# Designing a minibinder against an Lcl C-terminal domain

The target is an Lcl C-terminal domain-containing protein from an unclassified Oleiphilus.

Target sequence: MNKYICLGLLTHSLLSLPVLAQECSSDTIAETTPATQFVIHGDGTITDTSTALMWKQCLEGLSGTQCNTGILNEQNWSGALQIPRNINATGGFAGYADWRLPNQAELASLLEDQCVEPSINATVFPNTANKFLWSASPDYNNDTATWFVDFKHGATGTITREQAWPIRLVRSVQ

Starting binder: MFVDLYLSVDGKRLLEIIEEFEKKLGIPVPEIIIIRYDDKNRASFSIRFEDKEALMLFRAFLRKK

Computed backbone of the complex, before any changes:
């Protein structure tokens, strides 16, 4: 009984399967990333005016205005660090060639406290995966691990660098 | 349906925060599992909540600490 899910027989509960969209709770939890702090440039970049950071709108491997074209590019940490270097060396993106993997604090700044699955403003960052995303921040106490931010549930931790996770690239607005 | 939050944090500090959370908001945390000891002070945890709203409330509570 404890290991088995007993689904309710309410007709509406059958229509709300766990694969359905983001869940947000605005009644009791303050919004932390309101749409008004972002500038959506329409060229695949987003400026976060609260942090002076510019983000690629889509996770790497994805493109289009809804980030629904392409295949999500998941890499171990070494590969994750290499992706922005390759982009910058081959012409950049949206006219910029200073893209990088965000540090742990920068990446965590995108977490939306009101929401899970994913824990992000999905209007600004559509089709964000319910996955860990790699940061550039190594675990200085464990040289086999690196910090991630979990966009499914909105937490952060460390995990072995050998695991493959997607990334979102950032640059500093100068 | 239960949901689990994974995080890596100081274990003594986490238990104090969970106790405060349960007392102040009246929301239970049914289960805490240590996944891995990272070093003397930090460990990786799976923290169980009764639903997604409880998880979101805890996450907001934790951020204020």
């Amino acid at each position: 009984m404890n290991k088995y899910i007993c689904l309710g027989l309410l007709t509406h509960s059958l229509l709300s399967l766990p694969v359905l969209a983001q869940e947000c709770s605005s009644d009791t939890i303050a919004e932390t990333t309101p749409a008004t702090q972002f500038v959506i440039h329409g060229d695949g970049t987003i400026t976060d005016t609260s942090t002076a950071l510019m983000w690629k709108q889509c996770l790497e491997g994805l493109s289009g205005t809804q980030c629904n074209t392409g295949i999500l590019n998941e890499q171990n940490w070494s590969g994750a660090l290499q992706i922005p270097r390759n982009i910058n060396a081959t012409g950049g993106f949206a006219g910029y060639a200073d893209w990088r993997l965000p540090n742990q604090a920068e990446l965590a700044s995108l977490l939306e406290d009101q929401c899970v699955e994913p824990s992000i403003n999905a209007t600004v960052f559509p089709n964000t995966a319910n996955k860990f995303l790699w940061s550039a921040s190594p675990d200085y106490n464990n040289d086999t691990a690196t910090w991630f931010v979990d966009f499914k549930h909105g937490a952060t931790g460390t995990i072995t660098r050998e695991q493959a996770w997607p990334i979102r690239l950032v640059r500093s607005v100068q | 349906m239960f949901v689990d939050l994974y995080l890596s944090v100081d274990g003594k500090r986490l238990l104090e925060i969970i106790e405060e959370f349960e007392k102040k908001l009246g929301i239970p945390v049914p289960e805490i599992i240590i996944i891995r000891y990272d070093d003397k002070n930090r460990a990786s945890f799976s923290i169980r909540f009764e639903d997604k709203e409880a998880l979101m409330l805890f996450r907001a509570f934790l951020r204020k600490k």

Every structure and outcome here comes from computer prediction, with nothing measured in a laboratory.

## Variant 1: L57K

Problem. L57, in the binder's second helix, rests against target I29. What happens with lysine in its place?

Solution. The variant ranks worse and is dropped. K57 still touches I29, while binder D38 comes near the like-charged target D139. A charged side chain probably suits the hydrophobic I29 less well than leucine does.

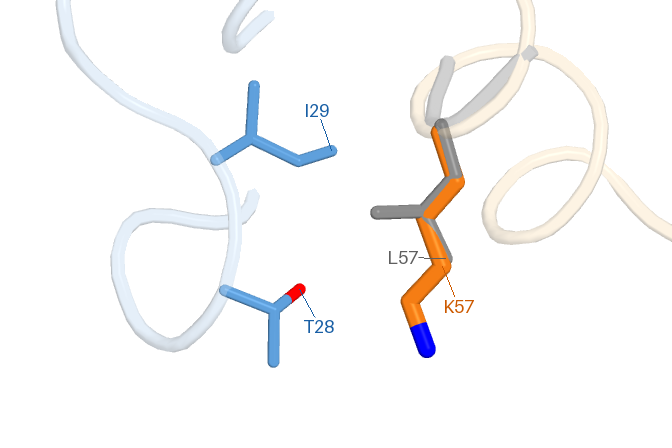
L57K beside target T28 and I29, with the old side chain gray, the new one orange and target residues blue. Here and below, any dashes link polar atoms that lie close in one sampled model; some don't hold up in repeat predictions, and the text doesn't count them.

## Variant 2: D38E

Problem. Binder D38, in the second strand, only grazes target T158. Does a longer acid make a difference?

Solution. Predicted binding is about the same, and the mutation is not kept. E38 hydrogen-bonds to target N142 and T158 but lies near the acidic D139, so attraction and repulsion may cancel.

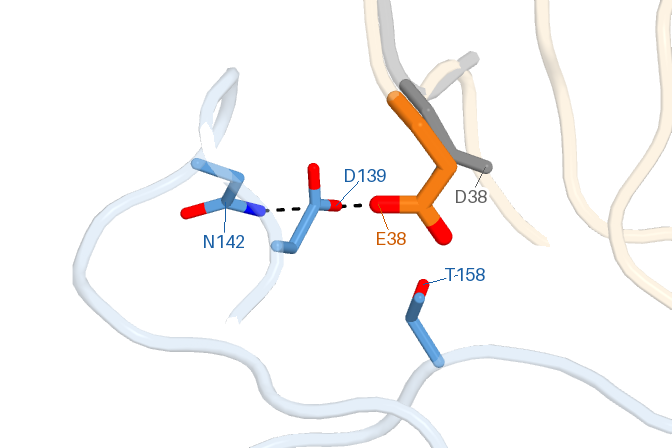
D38E with target D139, N142 and T158.

## Variant 3: K52H and L55Q

Problem. In the second helix, binder K52 forms salt bridges with target E23 and E117 and touches V116, while L55 lies against target H153. How do histidine and glutamine fare here?

Solution. The pair ranks far worse, with no reliable binding pose. Losing the positive charge, the hydrophobic contact or both could be responsible.

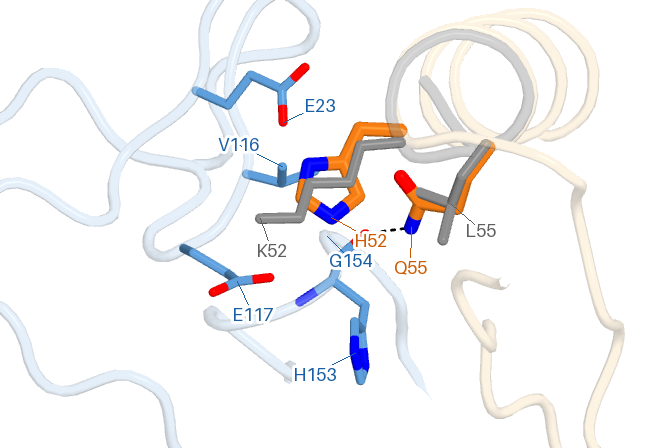
K52H and L55Q with target E23, V116, E117, H153 and G154.

## Variant 4: L5K and E53T

Problem. L5, in the binder's first strand, contacts target H153 and A155, and helical E53 hydrogen-bonds to target T28. What follows when both change?

Solution. Predicted binding is much weaker, and the binder cannot be placed with confidence. Lysine may fit poorly in leucine's nonpolar contact, but its effect cannot be separated from that of E53T.

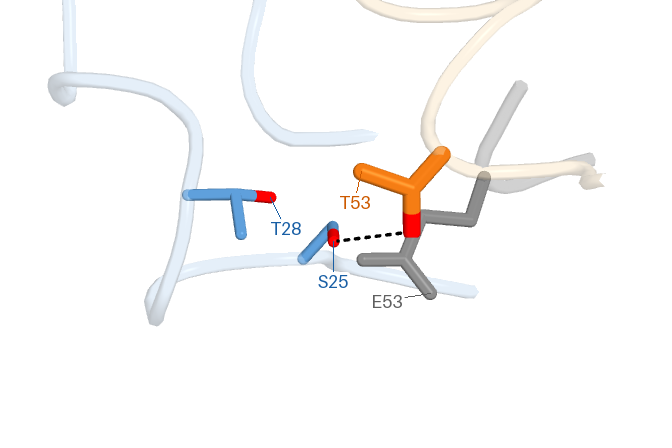
E53T near target S25 and T28.

## Variant 5: E53D and R59V

Problem. Binder E53 bonds to target T28. R59, on the same helix, hydrogen-bonds to target S119 and the backbones of D113, C115 and H153, and also touches G154. What do two shorter side chains do?

Solution. They are predicted to impair binding severely, leaving the pose uncertain. Valine cannot reproduce arginine's hydrogen bonds, a plausible cause, though E53D may contribute.

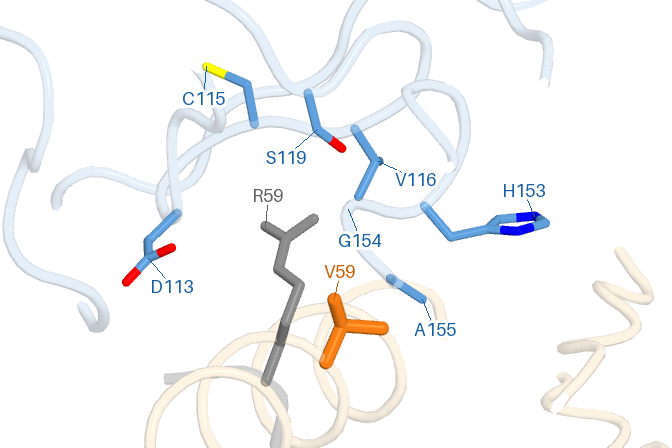
R59V with target D113, C115, V116, S119, H153, G154 and A155.

## Variant 6: K52Y

Problem. Binder K52 pairs with target E23 and E117. How does an aromatic side chain compare?

Solution. It ranks worse. The binder adopts a different pose, with Y52 against target F132, D150 and H153 and hydrogen-bonded to D150. The salt bridges probably help anchor the original arrangement, consistent with the result for the pair containing K52H.

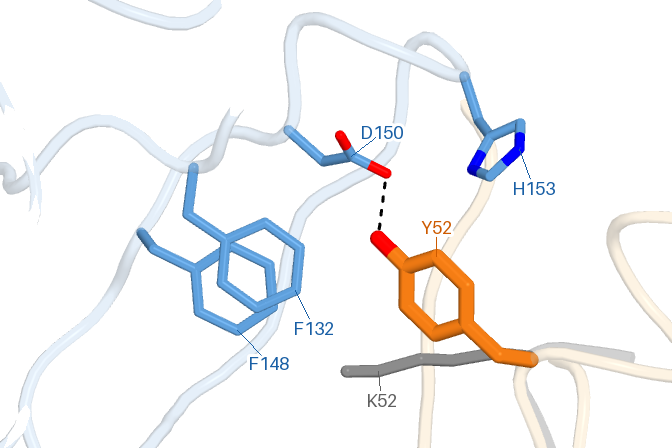
K52Y with target F132, F148, D150 and H153, the old binder laid onto the new pose.

## Variant 7: S8V

Problem. S8, in the binder's first strand, contacts target W147 and G157, makes a backbone-to-backbone hydrogen bond with T156 and bonds to the backbone of T158. What is the effect of valine?

Solution. Predicted binding is weaker. V8 only brushes W147, T156 and G157, and the hydrogen bonds from binder R36 to target T158 and binder D39 to target N141 are lost. Serine's hydroxyl likely helps seat this strand against the target's.

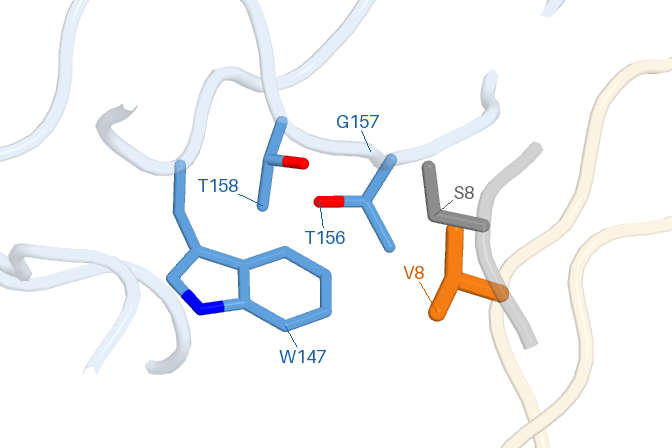
S8V with target W147, T156, G157 and T158.

## Variant 8: R59L

Problem. Binder R59 hydrogen-bonds to target D113, C115, S119 and H153. What does leucine do there?

Solution. The mutation is predicted to impair binding. L59 touches only H153, the pose shifts, and the backbone bonds from binder D4 to H153 and binder S8 to T156 disappear. Arginine's reach and hydrogen-bond donors appear to hold the wider interface in position.

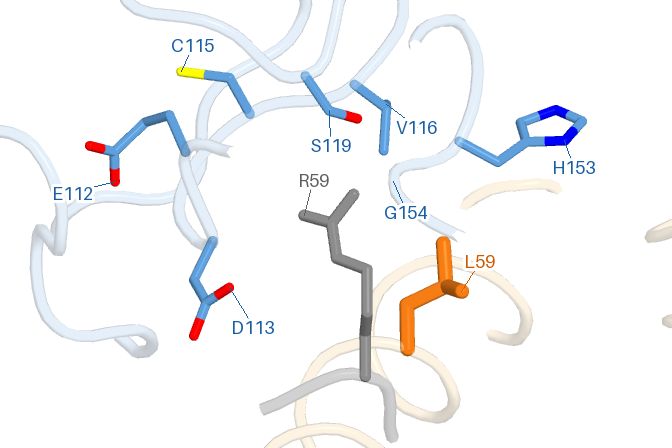
R59L with target E112, D113, C115, V116, S119, H153 and G154.

## Variant 9: L5Y and D39V

Problem. Binder L5 sits against target H153 and A155, and D39, in the second strand, hydrogen-bonds to target N141. How does the design respond to tyrosine and valine?

Solution. It ranks worse, and no dependable pose emerges. Tyrosine may crowd the site, and valine cannot make a side-chain hydrogen bond, but neither explanation is tested alone.

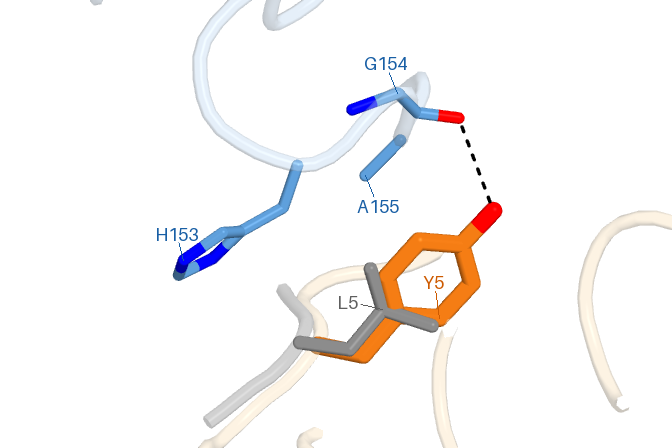
L5Y with target H153, G154 and A155.

## Variant 10: S8T and I17V

Problem. Binder S8 contacts target W147 and G157 and bonds to T156 and T158. I17, in the first helix, has no consistent target contact. What does this pair of mutations do?

Solution. Predicted binding is stronger, and both mutations are carried forward in the best design so far. T8 keeps serine's contacts, and V17 has no lasting ones. Elsewhere, binder R42 leaves target W147 and binder D38 approaches target D139.

Threonine is branched like valine but retains a hydroxyl, supporting the idea that this group matters at position 8. The contacts do not explain the gain, however, and either mutation could account for it.

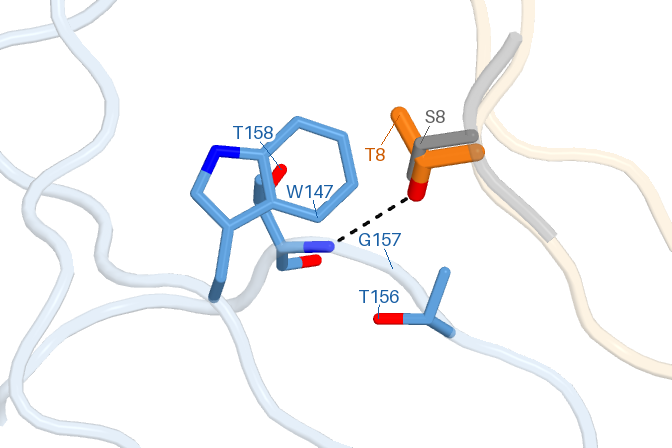
S8T with target W147, T156, G157 and T158.

## Variant 11: I33K

Problem. I33, in the binder's second strand, makes no persistent contact with the target. Does lysine change anything?

Solution. The variant ranks better and becomes the best design so far. K33 makes no persistent contact either, so the interface offers no explanation. An effect on the binder's own fold or charge is possible.

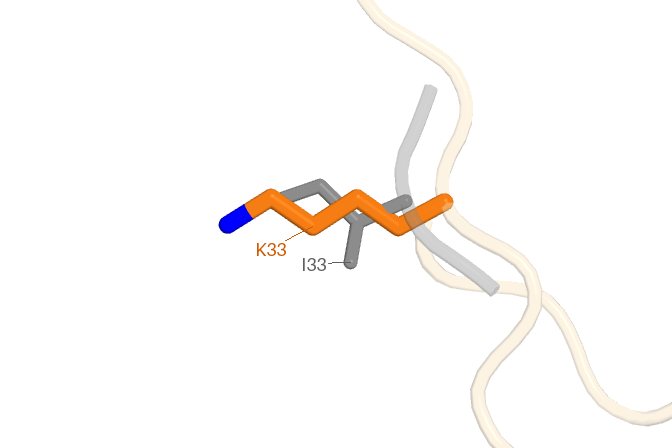
I33K, with no target residue close enough to be drawn.

## Variant 12: D38A and L57H

Problem. Binder D38 now lies near the like-charged target D139, and L57 rests on target I29. What comes of alanine and histidine at these positions?

Solution. The pair is predicted to impair binding and is dropped. A38 makes a backbone hydrogen bond with target N142, and H57 trades I29 for a hydrogen bond with target T28. Binder Y6 loses its bond to target T158, and T8 leaves W147. As with L57K, removing leucine may be costly, though D38A could also be responsible.

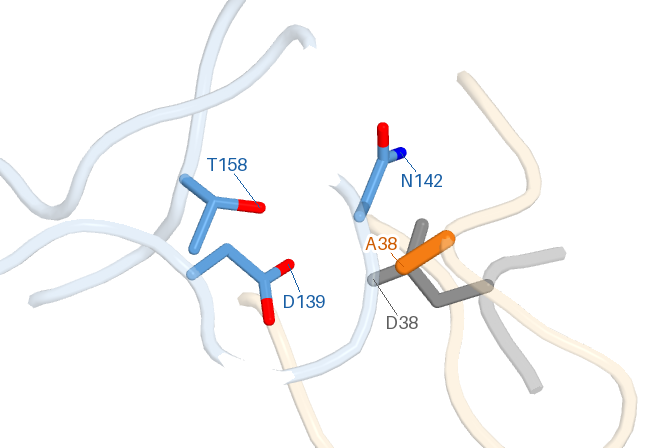
D38A with target D139, N142 and T158.

## Variant 13: D4L

Problem. D4, in the binder's first strand, makes a backbone hydrogen bond with target H153. What happens with leucine?

Solution. The variant ranks far worse, and its pose is unreliable. Leucine has the same backbone groups, so that bond alone does not explain the result. Aspartate's charge or polarity may help position the strand.

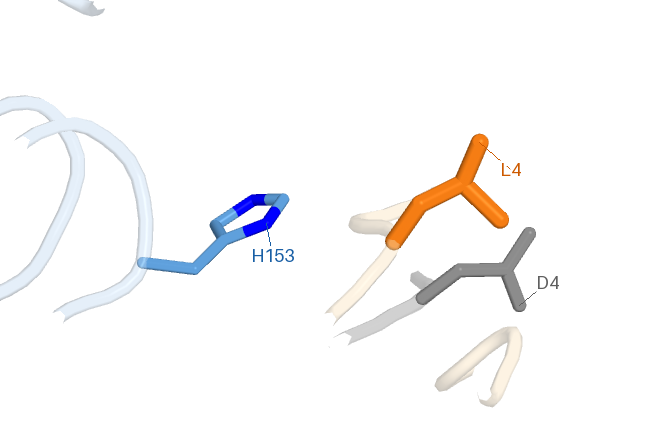
D4L near target H153, with the variant laid onto the earlier design's pose.

## Variant 14: R63K

Problem. R63, in the binder's second helix, forms a salt bridge with target D113, touches L111 and bonds to the backbone of G154. How does lysine compare?

Solution. Predicted binding is essentially unchanged, and arginine stays. K63 retains only the salt bridge, while binder R42 regains target W147. Positive charge seems to be the main need here.

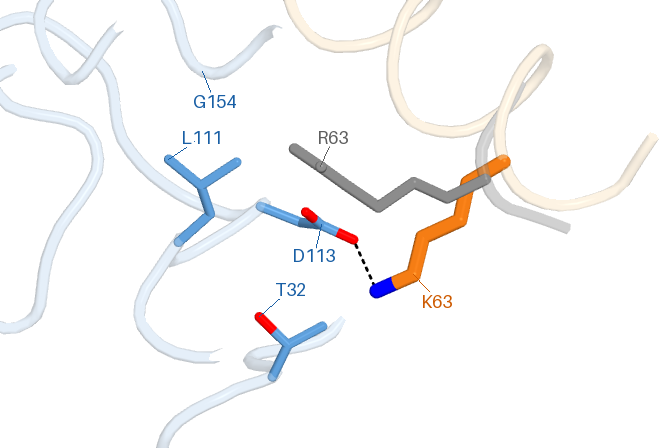
R63K with target T32, L111, D113 and G154.

## Variant 15: A60V

Problem. A60, in the binder's second helix, makes only glancing contact with target D113. What does a larger nonpolar side chain do?

Solution. It is predicted to improve binding and joins the best design so far. V60 sits against D113, and binder R42 returns to target W147. Binder K52 loses contact with target V116, and R63 packs less while keeping its salt bridge. Valine probably fills space that alanine leaves open.

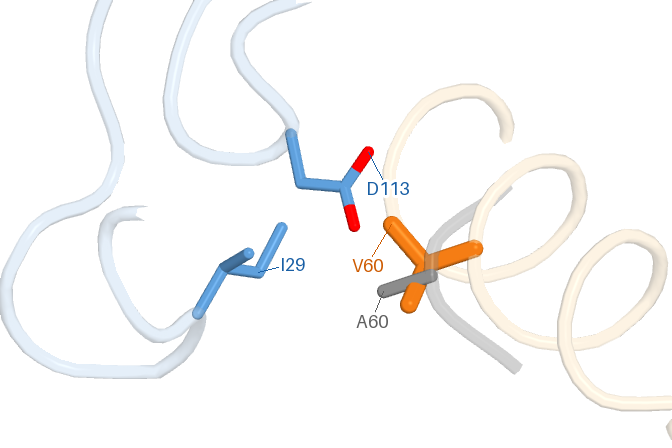
A60V with target I29 and D113.

## Variant 16: D38E

Problem. In the best design so far, binder D38 hydrogen-bonds to target T158 and remains near D139. What does glutamate do in this setting?

Solution. The variant ranks about the same, so aspartate stays. E38 bonds to target N142 instead and is still near D139, while binder R36 and D39 lose hydrogen bonds to target T158 and N141. Lengthening the acid seems to rearrange contacts without net benefit.

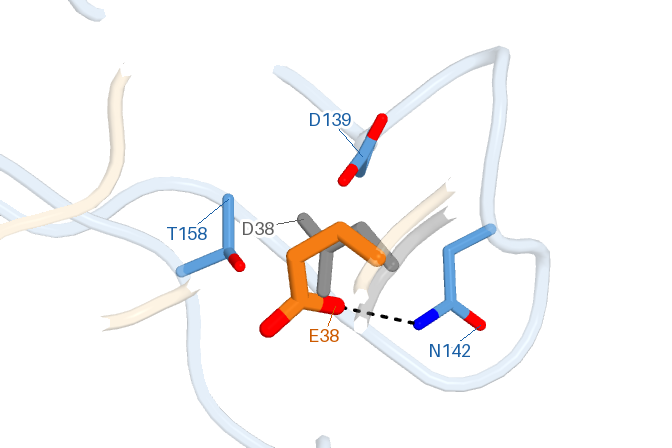
D38E with target D139, N142 and T158.

## What this target wants from a binder

The best design overall is variant 15, carrying S8T, I17V, I33K and A60V. It ranks far better than the starting binder, with a confidently predicted interface.

Final binder: MFVDLYLTVDGKRLLEVIEEFEKKLGIPVPEIKIIRYDDKNRASFSIRFEDKEALMLFRVFLRKK

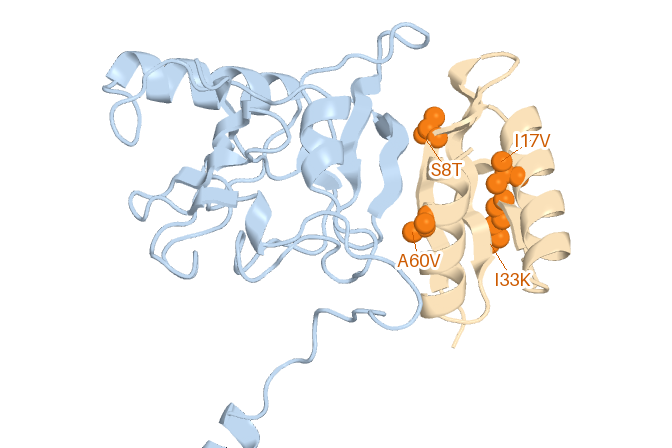
The final complex, with the target pale blue, the binder pale orange and side chains that differ from the start as orange spheres.

Along the binder's first strand, the predictions favor a small hydroxyl-bearing residue at position 8, facing target T156 to T158, and aspartate over leucine at position 4. Binder L5 and Y6 cover target H153, A155, F132 and F148, while R36, D39 and R42 supply polar contacts to target T158, N141 and D139. These five have no individual test.

On the second helix, the predictions favor lysine at 52 for target E23 and E117, arginine at 59 for the backbone around D113, C115 and H153, and a positive charge at 63 for D113. Leucine suits position 57 against target I29, and valine is preferred to alanine at 60. Binder L55 and M56 add nonpolar contacts. Away from the interface, lysine at 33 is favored for reasons that remain unclear.

The predictions argue against removing the charge at 52, putting a nonpolar residue at 4, 8 or 59, or placing lysine at 57. Lengthening the acid at 38 brings no predicted gain.